Substitutions in a nanobody directed at a sugar transporter subunit

The surface covered by the binder consists of helical stretches and the loop that runs between them. It belongs to the target, subunit IIA of the PTS lactose/cellobiose transporter from Gemella, and the binder is a nanobody of 121 residues. Every structure and binding outcome described here comes from computation, not measurement.

Target sequence: MIKITSMRLIAYAGEAKSKYITAINKAKESQYEEAEKLCLEGDSSFSLAHKVHQKLLTRTANGEELDMDLLLIHAEDQLMSTELFRTLSREFIDLYKRI

Starting nanobody: QVQLQESGGGLVQAGGSLRLSCAASGRTFSIRYMGWFRQAPGTEREFVAAISWNGFLIYYADSVKGRFTISIDKAKNTVYLQMNSLKPEDTAVYYCAAFQFASAKVSPFYWGQGTQVTVSS

The predicted pose of the binder on its target:
């Protein structure tokens, strides 16, 4: 069901985002090795979200009509938001190392 | 309201390379993704690769990962697919697609007319 798939996307993206935000906080406290470890853990959760999203693209390519709902739109927005935090967490780690 | 024009297809020997291009025109500001799909005769259309408009999210089918590279030139509204180490099973019509959401019910997918890629053994 698309609803279950959307909830899975939100959960994986949310877990990754939490790890990236926590990584930024660890870098703020000069705990750079822990921050980098948290980014790698975030990448693992993000990879799961990415794989779920790819399956949706394949279903659409095979002519499957995916049910429209706000949950799916929200899930895709969360995925994009989490990718931004993936990028920003690394930039903030680099920044805190230099100041 | 979005038009897509593919180019770069052709005949190539196994192990060879091709670069596909897809230029988008029209009302492109609402597009979040561009990508490539392919269809061989007698098979279902298969996802190949996609990239978000900002370049941050990139997707590959397992069958092409490591061999194909998708990229985007936002200034030209053009997505590229660099296909290396081509195999006979890559033979298909390759379609460019542009879309906002994975669900066509929310926003329509726009499709190009397709470009033939033939890989001889």
């Amino acid at each position: 069901m698309i609803k279950i798939t959307s909830m899975r996307l939100i959960a994986y993206a949310g877990e990754a985002k939490s790890k990236y935000i926590t990584a930024i906080n660890k870098a703020k406290e000069s705990q750079y090795e822990e921050a980098e470890k948290l980014c790698l853990e975030g990448d693992s959760s993000f990879s799961l979200a990415h794989k779920v999203h790819q399956k949706l693209l394949t279903r659409t390519a095979n002519g499957e009509e995916l049910d429209m709902d706000l949950l799916l739109i929200h899930a895709e927005d969360q995925l994009m938001s989490t990718e931004l935090f993936r990028t920003l967490s690394r930039e903030f780690i680099d920044l805190y190392k230099r100041i | 309201q979005v038009q897509l024009q593919e180019s770069g297809g052709g005949l190539v020997q196994a192990g060879g390379s091709l670069r596909l291009s897809c230029a988008a025109s029209g009302r492109t500001f609402s597009i979040r993704y561009m990508g490539w799909f392919r269809q061989a005769p007698g098979t279902e259309r298969e996802f190949v690769a996609a990239i978000s408009w900002n370049g941050f999210l990139i997707y590959y089918a397992d069958s092409v990962k490591g061999r194909f590279t998708i990229s985007i030139d936002k200034a030209k509204n053009t997505v590229y697919l660099q296909m290396n180490s081509l195999k006979p099973e890559d033979t298909a019509v390759y379609y460019c697609a542009a879309f906002q959401f994975a669900s066509a019910k929310v926003s329509p997918f726009y499709w190009g007319q397709g470009t033939q890629v033939t890989v001889s053994s």

Residues are numbered sequentially along each chain, not by an antibody scheme. Each variant makes a substitution in the best nanobody so far, the incumbent, and is compared with it. The starting design is the first incumbent, and the model cannot place it on the target with confidence.

1. By the model's reckoning, V106Y, in CDR3, binds about as well as the incumbent. Neither the valine nor the larger tyrosine gives a reliable binding pose, so there are no contacts to compare. The starting design stays.

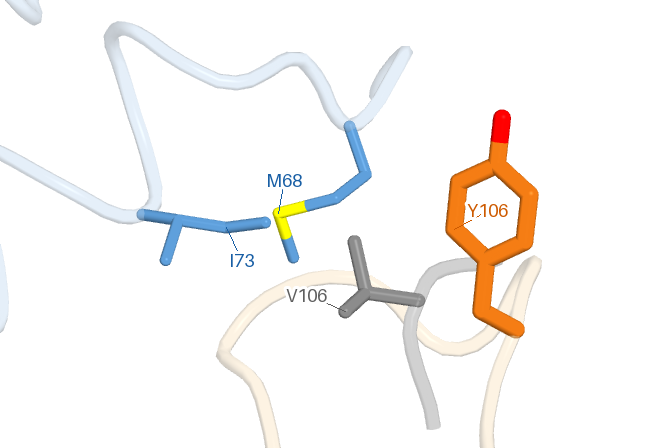
V106Y near target M68 and I73, with the old side chain in gray, the new one in orange and target residues in blue. These views use one predicted model apiece and draw its polar contacts as dashes; a bond that most other predictions lack is treated as absent in the text.

2. With F99L, also in CDR3, the predicted result is improved binding. The nanobody now takes up a defined pose, in which L99 grazes target L57 and T60. So light a contact hardly explains the gain, though the smaller leucine may let the loop settle where phenylalanine does not. F99L is carried forward.

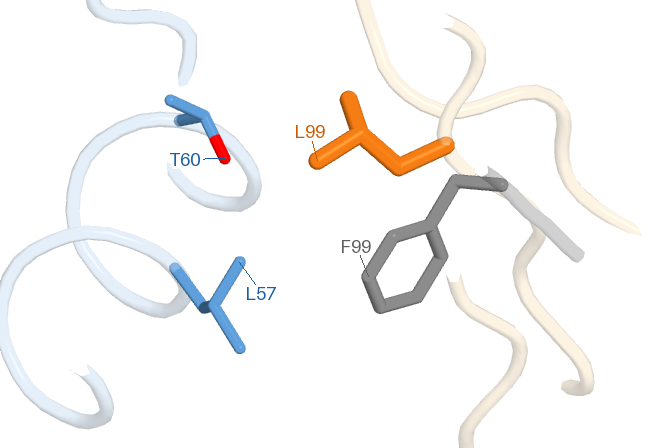
F99L with target L57 and T60.

3. Modeling suggests that Y59N, in CDR2, costs the binder affinity. The tyrosine packs against target H50, H53, Q54 and L57 and hydrogen-bonds to H53. Asparagine reaches only H50 and Q54, hydrogen-bonding to the backbone of the first and to the second. Elsewhere, binder R32, F37 and E44 gain packing contacts, while binder Y33 leaves target L57 and binder A104 loses a backbone hydrogen bond to target M68. The new contacts apparently cannot replace the ring's broad coverage.

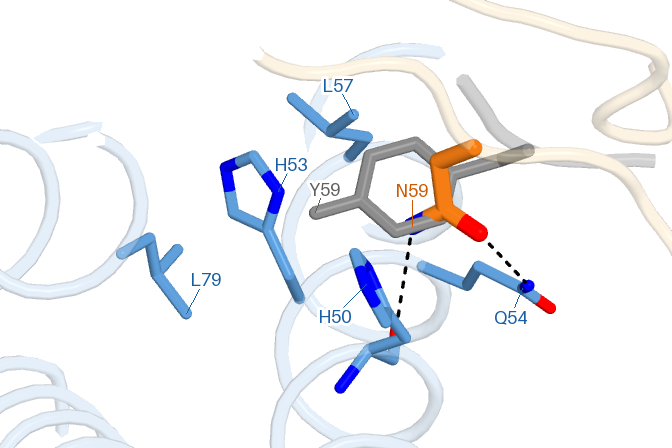
Y59N with target H50, H53, Q54, L57 and L79.

4. Following Y59L, the target is expected to be bound less well than by the incumbent, and the pose becomes uncertain. Leucine is hydrophobic but lacks both the flat ring and the hydroxyl, which suggests that hydrophobicity alone is not enough here.

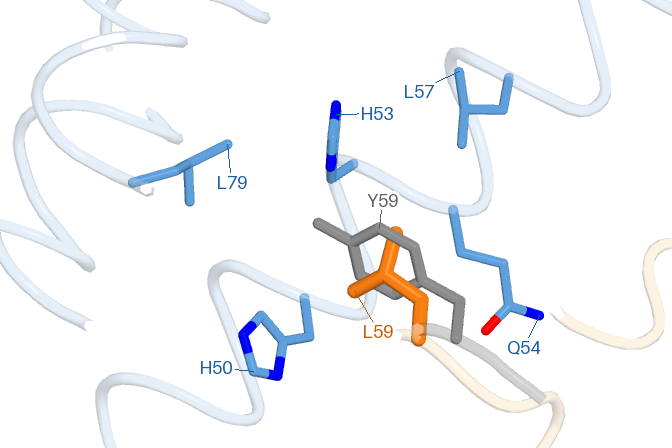
Y59L with target H50, H53, Q54, L57 and L79.

5. For L99S, the computed consequence is weaker binding. The light contact with target L57 and T60 gives way to an unresolved pose. Since phenylalanine also fares worse than leucine, the position seems to favor a nonpolar side chain of moderate size.

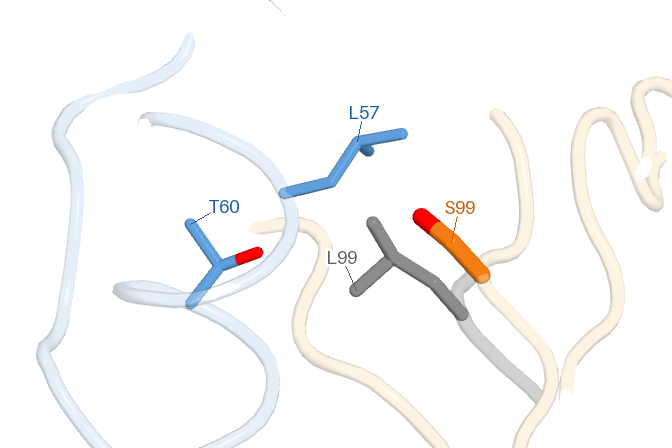
L99S with target L57 and T60.

6. The predicted effect of L57F, in CDR2, is detrimental. The binder's L57 packs against target L79 and M80, a natural match of aliphatic side chains. With phenylalanine the model finds no dependable pose, perhaps because the rigid ring does not fit the same space.

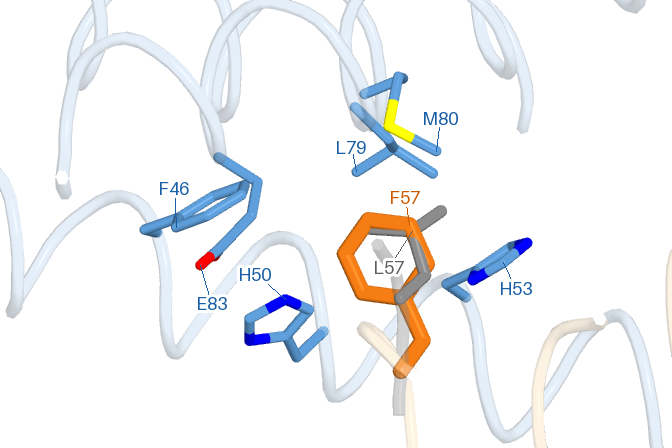
Binder L57F with target F46, H50, H53, L79, M80 and E83.

7. The model rates V106N about level with the incumbent. Valine and asparagine each just brush target L66, so little seems to depend on this side chain. Binder K105 loses its salt bridge to target D67 without evident cost. Valine is kept.

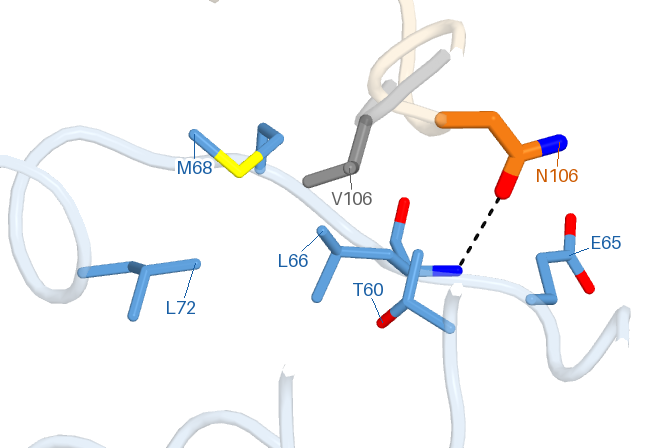
V106N with target T60, E65, L66, M68 and L72.

8. Were the binder to take on P108R, in CDR3, its predicted binding would improve. Proline makes no stable contact, whereas arginine forms a salt bridge with E65 in the target's loop. Binder S107 gains a backbone-to-backbone hydrogen bond with target L66, and the one to target M68 passes from binder A104 to K105. Binder R32 gives up a salt bridge to target D77 and packs on M68, while binder Y33 loses its packing on target E76. Both the charge pairing and a backbone freed from proline may contribute. P108R joins F99L in the incumbent.

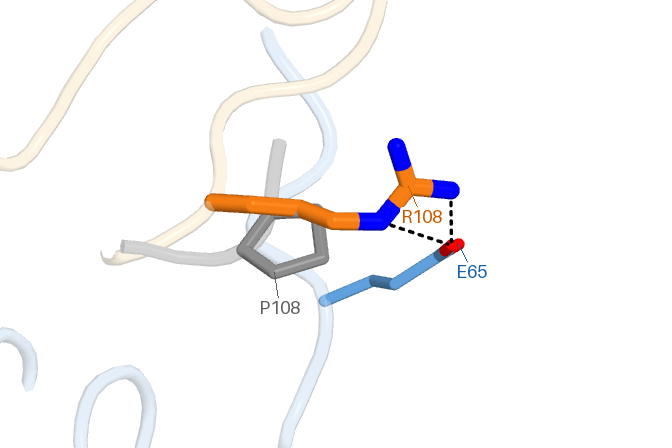
P108R with target E65.

9. In the model, Y59V brings a large loss of affinity, and the nanobody can no longer be placed reliably. A short, branched valine presumably cannot span target H50, H53, Q54 and L57 as tyrosine does, and it offers H53 no side-chain hydrogen bond.

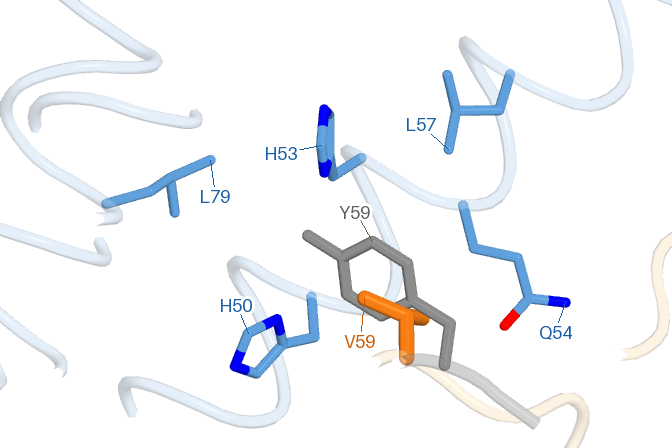
Y59V with target H50, H53, Q54, L57 and L79.

10. After F56Q, in CDR2, the target should be bound about as well as before, according to the prediction. Glutamine packs on target M80 just as phenylalanine does, and binder N54 gains a contact with the same methionine. A ring thus appears dispensable, but with no clear gain the incumbent keeps F56.

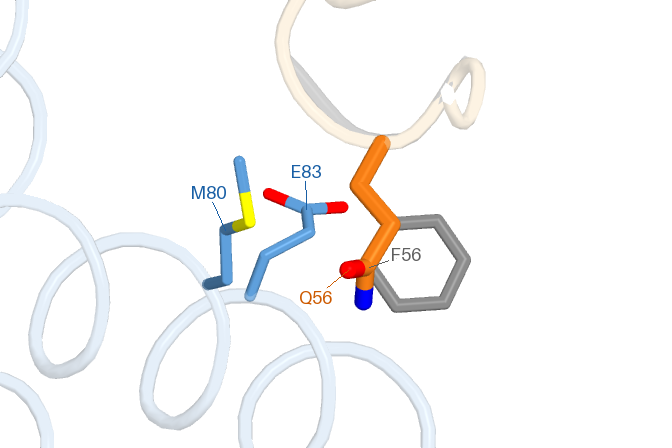
F56Q with target M80 and E83.

11. With F56K, modeled binding worsens. Lysine gives up the packing on target M80 and makes only glancing contact with target E83, forming no salt bridge despite the opposite charges. Taken with the glutamine result, this suggests that covering M80 matters more than placing a positive charge nearby.

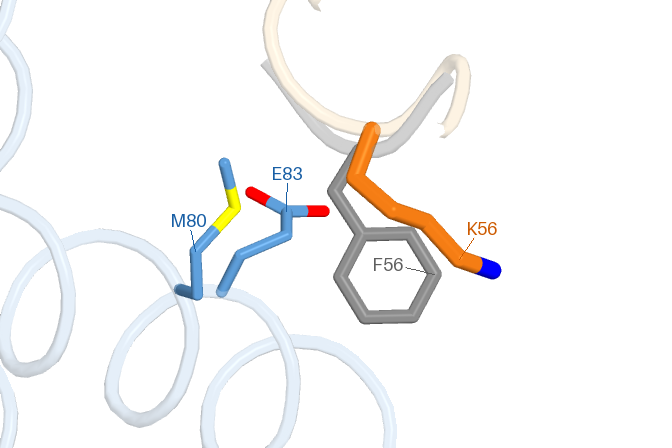
F56K with target M80 and E83.

12. The computed effect of L57Y on affinity is strongly detrimental. The leucine's packing on target L79 and M80 is replaced by an uncertain pose. Both aromatic replacements now point to limited room, and tyrosine's hydroxyl may add the cost of burying a polar group.

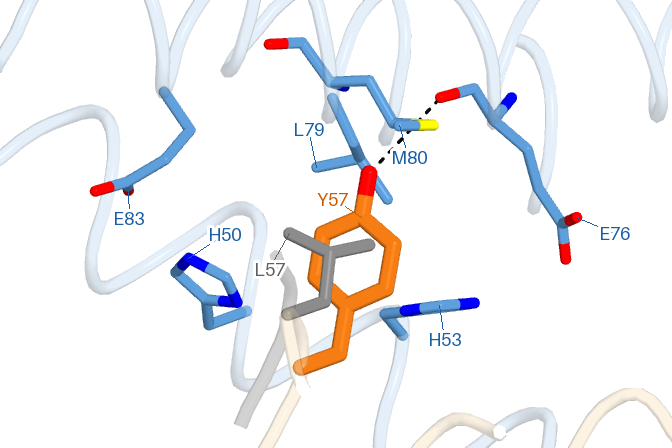
Binder L57Y with target H50, H53, E76, L79, M80 and E83.

13. By the model's estimate, F109Y, in CDR3, is a stronger binder than the incumbent. The ring still packs on target T60 and A61, and tyrosine adds a hydrogen bond to the backbone of target L57. The likely benefit is a new polar anchor gained without sacrificing packing. F109Y is carried forward with F99L/P108R.

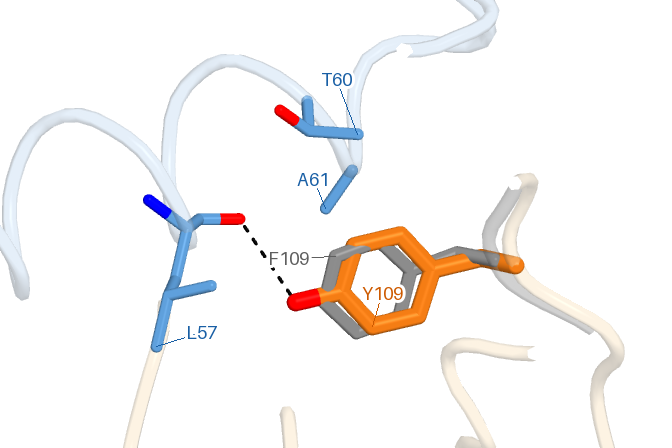
F109Y with target L57, T60 and A61.

14. Introducing S52N into CDR2 is expected to weaken binding. Both serine and asparagine lie at the margin of target M80, but binder F56 loses its packing on that methionine. The larger side chain may disturb the arrangement of the loop.

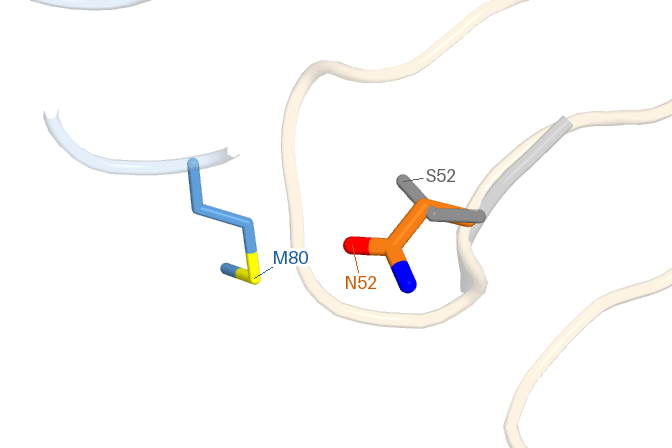
S52N with target M80.

15. Modeling indicates that the binder loses much affinity upon Y59T, and no trustworthy pose remains. Threonine has a hydroxyl, but probably holds it too close to the backbone to stand in for tyrosine's. Like valine, it is short and branched and provides no ring for the target's histidines.

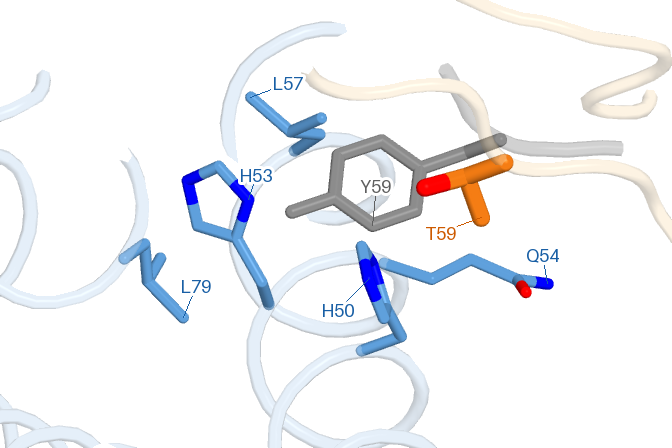
Y59T with target H50, H53, Q54, L57 and L79.

16. Following S52V, predicted binding is far worse than the incumbent's. The serine's faint contact with target M80 gives way to an undefined pose. Since polar asparagine and nonpolar valine both do harm, added bulk beside M80 is the simplest explanation.

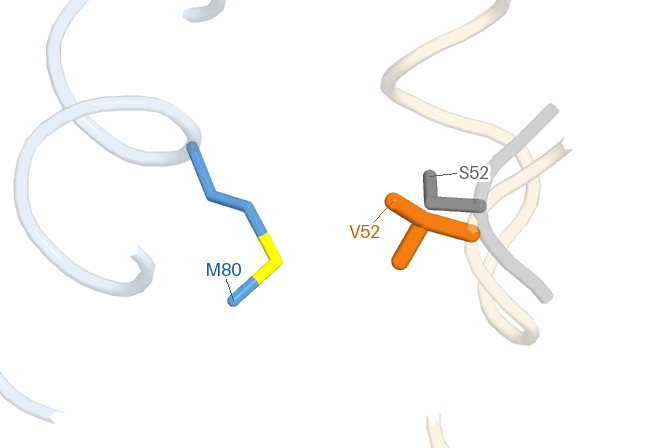
S52V with target M80.

17. For S107A, in CDR3, the model reports improved binding. Both residues make a backbone-to-backbone hydrogen bond with target L66 and pack on target M68, so the contacts do not account for the difference. A methyl group may simply suit the methionine better than a hydroxyl does. S107A is carried forward.

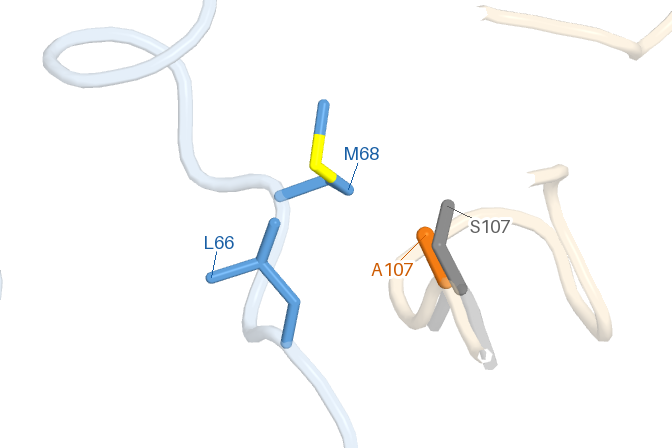
S107A with target L66 and M68.

The best design overall is F99L/S107A/P108R/F109Y, with all four substitutions in CDR3. It is predicted to bind far better than the starting nanobody, although confidence in its modeled interface is only moderate.

Final nanobody: QVQLQESGGGLVQAGGSLRLSCAASGRTFSIRYMGWFRQAPGTEREFVAAISWNGFLIYYADSVKGRFTISIDKAKNTVYLQMNSLKPEDTAVYYCAALQFASAKVARYYWGQGTQVTVSS

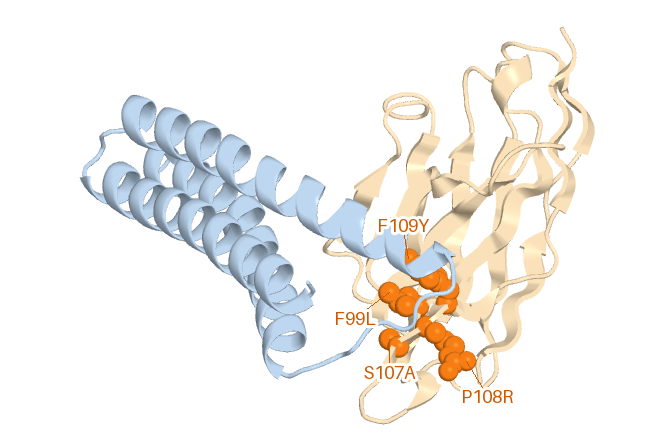
The final complex, with the target in pale blue, the binder in pale orange and the side chains that differ from the start as orange spheres.

On the target's helices, the predictions favor a tyrosine at binder position 59, lying across target H50, H53, Q54 and L57. The patch at target L79 and M80 is best served by leucine at binder 57, a small serine at 52, and a residue at 56 that packs on M80, either phenylalanine or glutamine. Near target T60, they favor leucine at binder 99 and a tyrosine at 109 that can also hydrogen-bond to the target backbone. In the final model, binder R32 and Y33 engage target E76, and framework residues F37, F47 and W111 add packing, but these positions remain untested.

Along the target's loop, the predictions favor arginine at binder 108 to pair with E65, alanine at 107 against M68, and backbone hydrogen bonds to L66 and M68. Binder position 106 appears tolerant of change. They weigh against smaller side chains at binder 59, aromatic rings at 57, added bulk at 52, lysine at 56, and either phenylalanine or serine at 99.